Engineer: How does a nanobody grip a surface where oily side chains, which favor burial, lie among charged ones, which favor water? That is the problem at this site on an HNH endonuclease, formed from both helices and loops.

The target sequence is: MKEDKAGKGAVRWADVIEITAVNLANKARATVASSNGQQVSRTVKNKDLRFAPADDFKKYIEALIKDQEGRCAITGIEMQHFGREDDPQLLCSLDRIDSDGHYEPGNLQIVCRFVNRWKSDTKDDEFRRLVALVRCAGDPG

The starting nanobody is: QLQLVESGGGLVQAGGSMRLSCAASRNIYVYEMGWHRQAPGKQRELVAKIIVGGTDYADSVKGRFTISRDNTKNTVYLQMNSLKVEDTAVYYCAALLSFNSPPYWGQGTQVTVSS

Predicted complex (target, then binder):
Amino acid sequence: MKEDKAGKGAVRWADVIEITAVNLANKARATVASSNGQQVSRTVKNKDLRFAPADDFKKYIEALIKDQEGRCAITGIEMQHFGREDDPQLLCSLDRIDSDGHYEPGNLQIVCRFVNRWKSDTKDDEFRRLVALVRCAGDPG
Amino acid sequence: QLQLVESGGGLVQAGGSMRLSCAASRNIYVYEMGWHRQAPGKQRELVAKIIVGGTDYADSVKGRFTISRDNTKNTVYLQMNSLKVEDTAVYYCAALLSFNSPPYWGQGTQVTVSS
Repeated sequence: MKEDKAGKGAVRWADVIEITAVNLANKARATVASSNGQQVSRTVKNKDLRFAPADDFKKYIEALIKDQEGRCAITGIEMQHFGREDDPQLLCSLDRIDSDGHYEPGNLQIVCRFVNRWKSDTKDDEFRRLVALVRCAGDPG
Repeated sequence: QLQLVESGGGLVQAGGSMRLSCAASRNIYVYEMGWHRQAPGKQRELVAKIIVGGTDYADSVKGRFTISRDNTKNTVYLQMNSLKVEDTAVYYCAALLSFNSPPYWGQGTQVTVSS
């Protein structure tokens, strides 16, 4: 088990992950609700949450964080957790690998908040290519 | 690295039953787990898969085969009933995390159904 990265004492890692997963699930539900409007525009695709029962979504997110060992799926940076973060840009964030797809098994990864903002709707393989370029570059000085 | 080890194959008479097991080296909850098979001279084909949201089966095995998993043992099972000679193949366990990742494969276990 990993220690609390914020240094905040003896809170169980499983409970920290669960709180994060609830937060991410709720944010995803809000995103789905706002994307399924009354009228379908020609350029807007509906997003679905493809987990039933709803508890499976939270459990899936928890298991992703554990499978990734608490590290950002793209950068490998150690992520921080809701309520215990020193740096909000390092908070866990739920990313759809294909941003045009649904919240569903196989289409999800956990990344740092800043990474999610940076990636936006860029294709996952292109974004990973760009991250690799940044990693190999020296300081511009 | 996720490692997969199949077991339970062997020789069985037509009409018989057999259960295959696939032991994973770590928790498999987020993975789509599947059984594939490859008969001599044919391409590998999906037999059954299980994900958080449910199961799916090839038409040729529906009603006869059942995939299940035990997350506490990191193990996936394929229960095969009413076996036919056509089911003879090497059976492979597969694990897929995301569509951007290649699957992990086991080494396979031989199932031979005699008439």

Analyst: Every structure and binding outcome here is computed, not measured. Numbering is sequential along each chain, with no antibody scheme.

In the binder's first recognition loop, CDR1, Y29 and V30 rest against a target helix, while R26 and Y31 both engage its D67. In CDR2, V52 meets target F51, D56 and Y60. In CDR3, F99 lies along target loop residues G106 and N107, and N100 hydrogen-bonds to target D124. This is the working design until a mutation improves on it.

Engineer: After the Y31G mutation, does binding go down?

Analyst: Yes, predicted binding goes down sharply. Y31 both hydrogen-bonds to target D67 and rests against it, and glycine has no side chain for either job. The variant has no reliable placement on the target, so its new contacts are unknown.

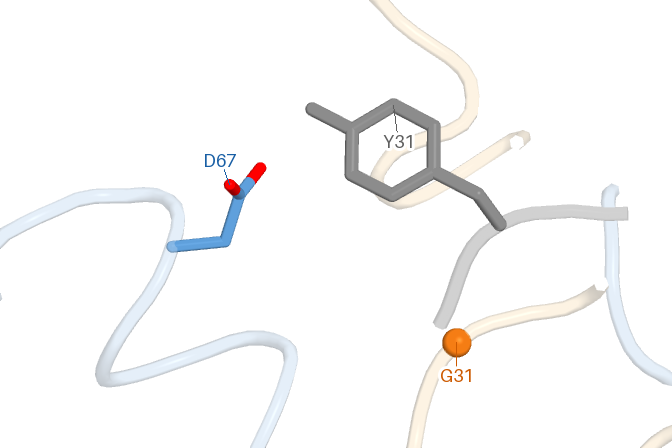
Y31G beside target D67, with the old side chain in gray, the new in orange and target residues in blue. Here and below, any dashes link polar atoms that lie close in one sampled model; the discussion ignores those that don't recur across predictions.

Engineer: Does Y31K give better affinity than the working design has?

Analyst: No, predicted affinity is far poorer, and the binding geometry is uncertain. Lysine could in principle pair with target D67, but a flexible positive chain apparently cannot replace tyrosine's ring and hydroxyl. Y31 stays.

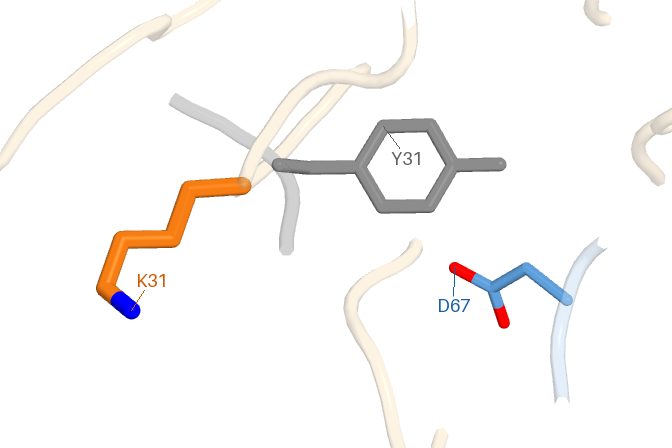
Y31K near target D67.

Engineer: Does Y29V/F99Q make it bind better?

Analyst: No, it is predicted to bind much worse. Y29 covers target K59, Y60 and A63, while F99 covers target G106 and N107. Both rings go at once and no dependable complex emerges, so neither mutation can be singled out.

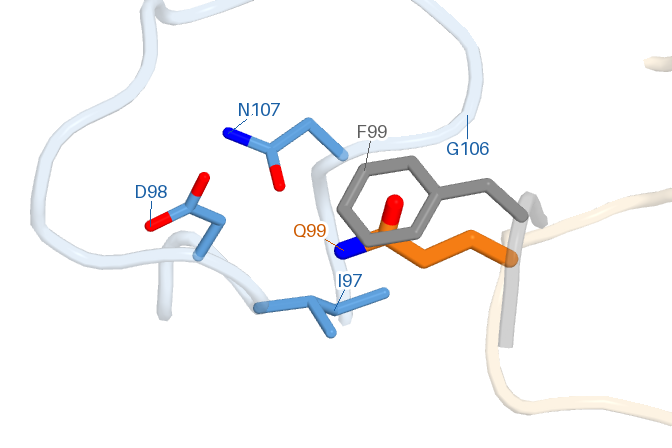
F99Q with target I97, D98, G106 and N107.

Engineer: True or false: the F99N variant and the working design bind about equally?

Analyst: False; modelled binding is far worse, with no trustworthy pose. F99 hydrogen-bonds to target G106 backbone to backbone, which asparagine could also do. That suggests the side chain matters too, and asparagine may be too short to lie along the target loop.

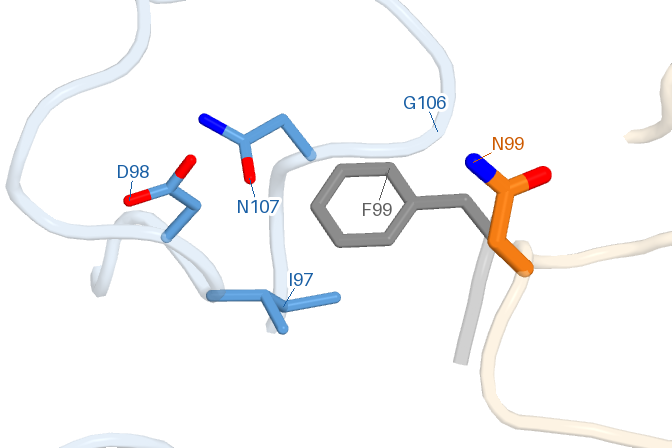
F99N with target I97, D98, G106 and N107.

Engineer: After L97I/S98G, does the binder attach better than before?

Analyst: No, it is expected to attach far less well. In CDR3, L97 only grazes target Y60, L64, D67 and G106, and S98 brushes target I97 and G106. Such light contacts don't explain the loss, and the variant cannot be placed with confidence.

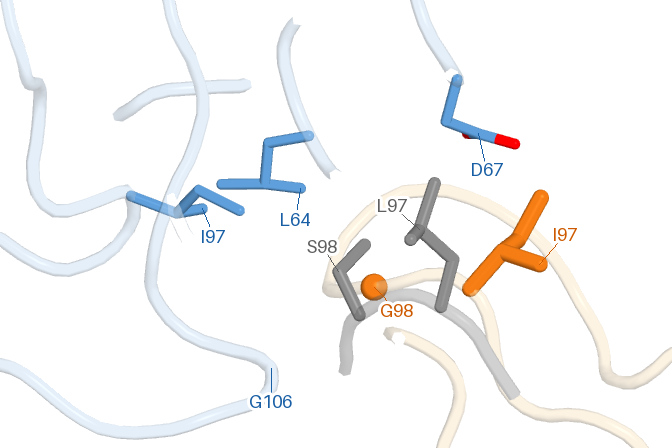
L97I/S98G laid onto the earlier design's pose, with target L64, D67, I97 and G106.

Engineer: Briefly, how does S98E change binding?

Analyst: It severely erodes predicted binding. A small serine at the edge of target I97 and G106 becomes longer and negatively charged. Repulsion from acidic target residues such as D98 or D124 is plausible, though there is no reliable structure to confirm it.

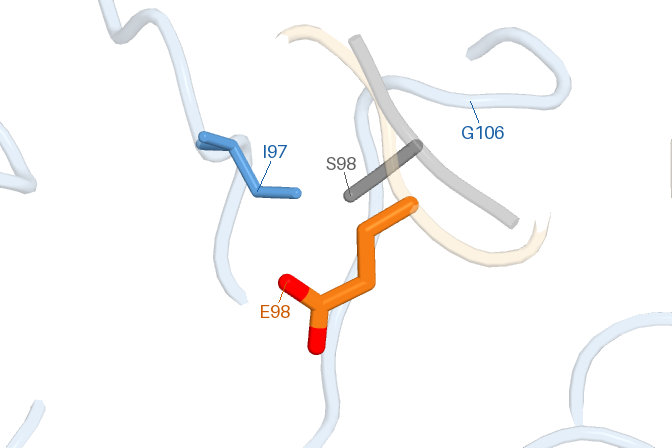
S98E superimposed on the earlier design's pose, with target I97 and G106.

Engineer: Does binding drop with V30I?

Analyst: No, it stays about level in the prediction. Like valine, isoleucine sits against target Y60, A63, L64 and D67 and hydrogen-bonds to Y60 through its backbone. The extra carbon seems to fit without helping, so the working design keeps V30.

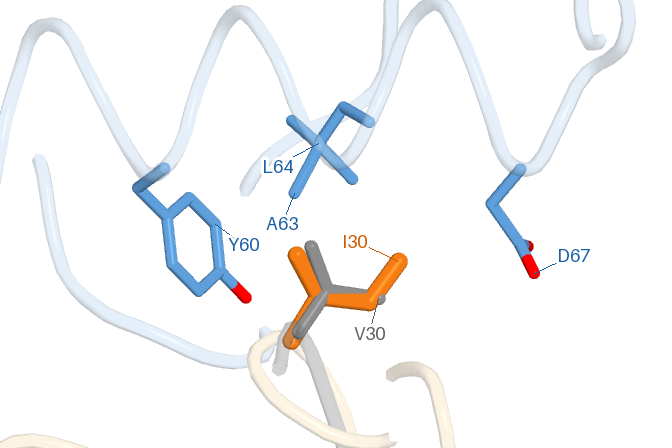
V30I among target Y60, A63, L64 and D67.

Engineer: Does R26H/V30Q improve affinity?

Analyst: No, computed affinity is far poorer, and the new contacts are uncertain. Histidine, shorter and mostly neutral, is unlikely to reproduce R26's salt bridge to target D67. Glutamine brings a polar amide to where V30 meets a largely hydrophobic patch. Either or both could be responsible.

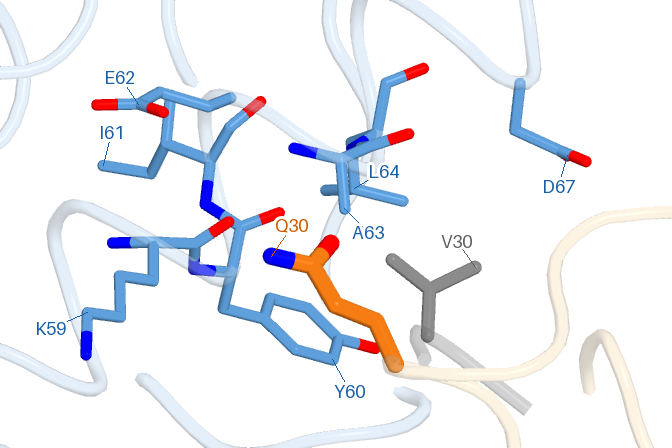
V30Q laid onto the earlier design's pose, with target residues including Y60, A63, L64 and D67.

Engineer: Does L97V make it bind the target better?

Analyst: No, it is predicted to bind worse, with no well-defined pose. Valine is shorter than leucine, so it may fall short of the target helix, which L97 only just reaches.

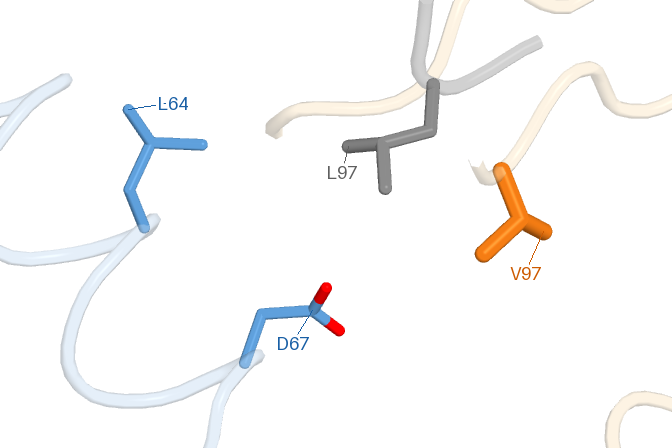
L97V with target L64 and D67.

Engineer: Suppose I claim that R26L/L97I binds about as well as the working design. Is that true?

Analyst: No, the variant's modelled binding is much worse. Leucine cannot form R26's salt bridge to target D67, and isoleucine changes the shape presented by the lightly touching L97. No credible placement emerges, and the two effects cannot be separated.

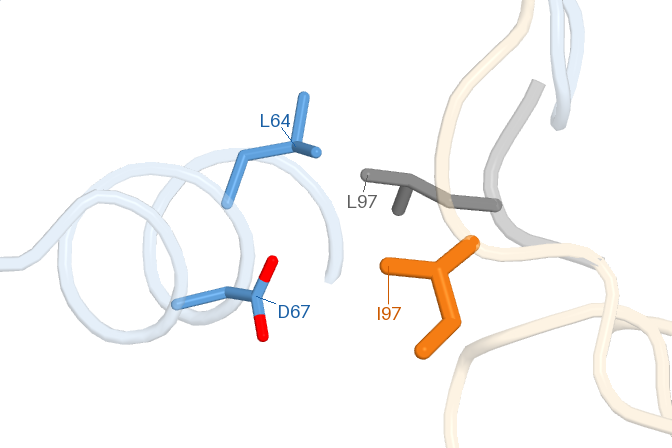
L97I overlaid on the earlier design's pose, with target L64 and D67.

Engineer: Does the binder attach better after Y29I/S98R?

Analyst: No, it is expected to attach less well. It gives up the ring lying across target K59, Y60 and A63, and adds a long cation where serine skims target I97 and G106. Where the new side chains settle is unclear, as is each one's share of the loss. The working design is still the starting sequence.

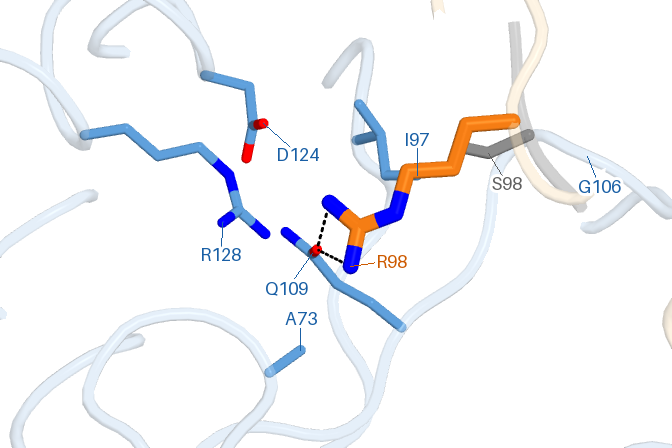
S98R with target A73, I97, G106, Q109, D124 and R128.

Engineer: What does R26K do to binding?

Analyst: It boosts predicted binding, and K26 joins the working design. Lysine keeps the positive charge and forms a salt bridge with target D67, just as arginine does. Its smaller charged tip may fit more comfortably, but the contacts don't account for the gain.

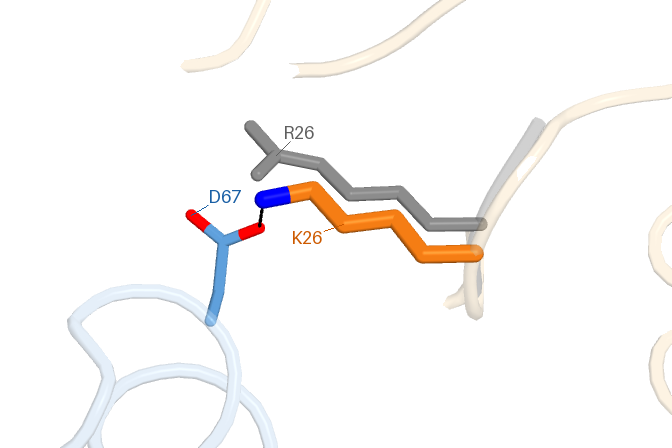
R26K beside target D67.

Engineer: With K26 in place, does S98G lower binding?

Analyst: Yes, computed binding goes down. Glycine brushes target I97 and G106 as serine does, but CDR2 contacts shift: binder I51 and V52 pick up target P105, and V52 leaves target D56. Glycine's flexibility may make CDR3 costlier to hold in its bound shape. S98 stays.

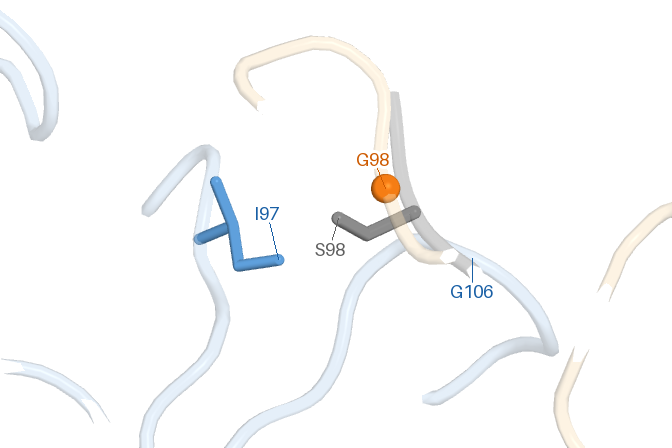
S98G with target I97 and G106.

Engineer: Does L97V give better affinity on this K26 background?

Analyst: No, predicted affinity is poorer. Valine keeps faint contact with target D67 and G106 but no longer reaches Y60 or L64, while binder V52 trades target D56 for P105. Valine now falls behind on both backgrounds, suggesting that leucine's reach matters even though its contacts are light.

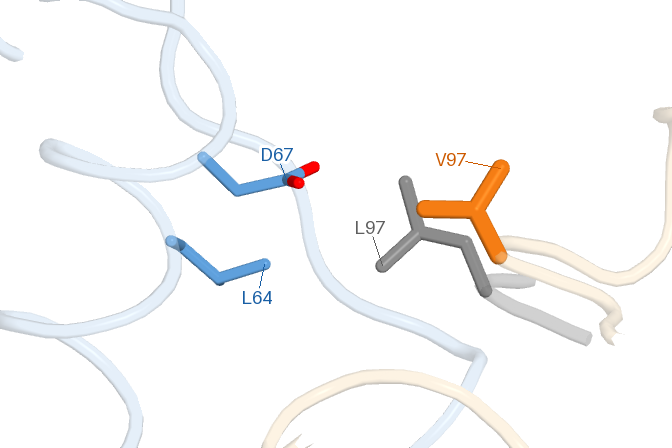
L97V near target L64 and D67.

Engineer: Does F99R make it bind better?

Analyst: Yes, predicted binding goes up, and R99 is carried forward. Arginine preserves the backbone hydrogen bond to target G106 and the contact with N107. It also lies against target I97 and D98, hydrogen-bonds to N107, and forms salt bridges with D98 and E104. Elsewhere, binder V52 loses target D56.

Arginine probably suits these acidic loops because its long stem supplies packing, as the ring does, while its tip adds a complementary charge.

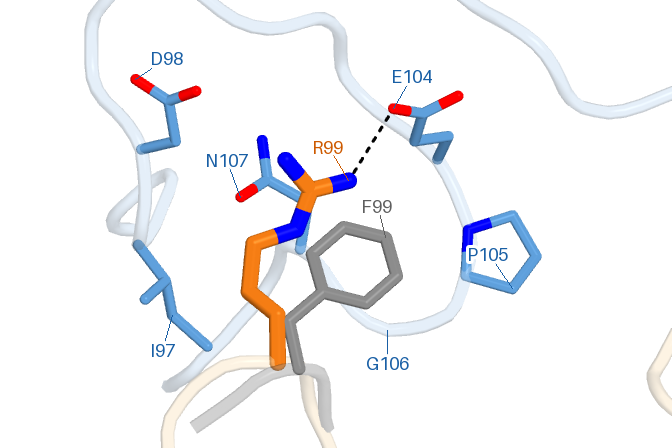
F99R with target I97, D98, E104, P105, G106 and N107.

Engineer: True or false: V30L leaves binding about equal to the working design's?

Analyst: False; it is predicted to bind far worse. Leucine touches the same target residues as valine, Y60, A63, L64 and D67, and binder V52 regains target D56. However, the binder's neighboring Y31 loses both its hydrogen bond and its packing with target D67.

Valine and isoleucine branch next to the backbone, whereas leucine branches one carbon farther out, and that shape may push Y31 out of position. V30 stays.

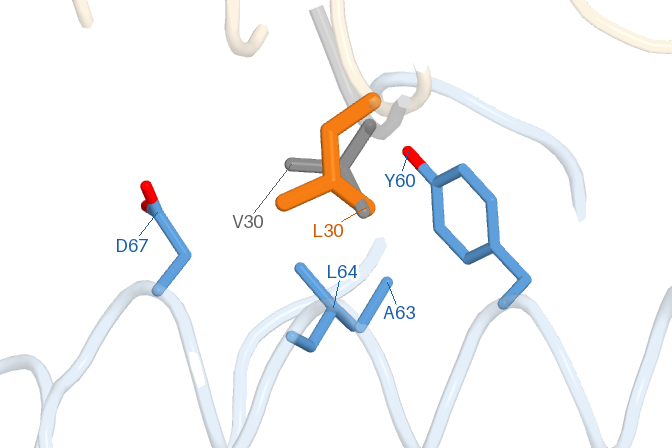
V30L among target Y60, A63, L64 and D67.

Engineer: After V52L/S98N, does the binder attach better?

Analyst: Yes, it is expected to attach better, and both mutations enter the working design. Going into this step, V52 rests only on target Y60, whereas L52 reaches target F51, Y60 and P105. Binder I51 also gains P105. In CDR3, S98 lies against target G106, and N98 extends that to target I97. Both larger side chains plausibly fill space at the interface, but neither can be credited alone.

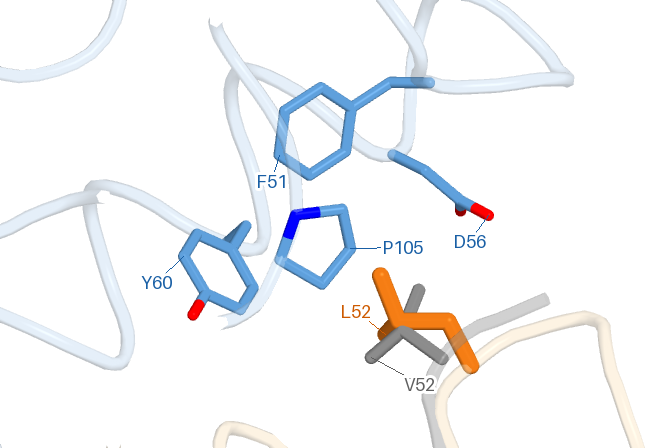
V52L with target F51, D56, Y60 and P105.

Engineer: How does N98H/R99W change binding?

Analyst: It erodes modelled binding heavily, so neither mutation is kept. Histidine holds on to target I97 but exchanges G106 for Q109. Tryptophan retains the backbone bond to target G106 and lies against E104, G106 and N107, but gives up arginine's packing with target I97 and D98 and its salt bridge to D98. Binder N100 also loses target I97, while L52 gains target D56. The missing charge pair is a likely contributor, though the histidine may matter too.

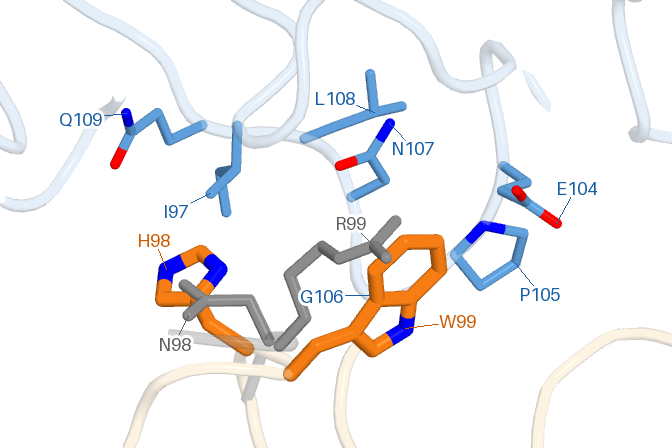
N98H/R99W with target residues including I97, E104, G106, N107 and Q109.

Engineer: Which design ranks highest overall?

Analyst: The one carrying R26K/V52L/S98N/F99R. Its predicted binding is far better than the starting nanobody's, and its interface is modelled with confidence.

Its sequence is: QLQLVESGGGLVQAGGSMRLSCAASKNIYVYEMGWHRQAPGKQRELVAKIILGGTDYADSVKGRFTISRDNTKNTVYLQMNSLKVEDTAVYYCAALLNRNSPPYWGQGTQVTVSS

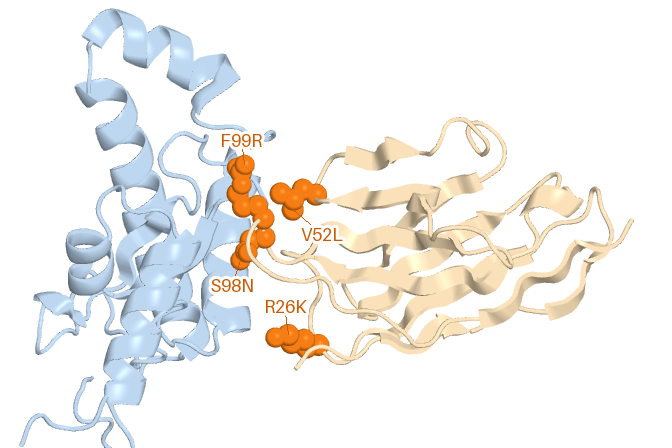
The whole final complex, with the target in pale blue, the binder in pale orange and side chains that differ from the start as orange spheres.

Engineer: So what does this target want from a binder?

Analyst: Along the target helix, the predictions favor lysine at binder position 26 and tyrosine at 31, both engaging target D67, with valine or isoleucine at 30 against the hydrophobic patch. Binder Y29 covers the same helix, although its replacements appear only in paired mutations.

At the target loops, they favor arginine at binder position 99, combining packing, a backbone bond to target G106 and a salt bridge to target D98. Binder L52 and N98 are favored as a pair, reaching target P105 and I97 respectively. N100 supplies a hydrogen bond to target D124, and binder L97 is worth keeping despite its light touch.

The predictions disfavor glycine or lysine at binder position 31, leucine at 30, valine at 97, glycine or glutamate at 98, and asparagine at 99. Matching charge or hydrophobicity does not appear sufficient here: the favored side chains also have the length and branching to reach the target while leaving their neighbors' main contacts intact.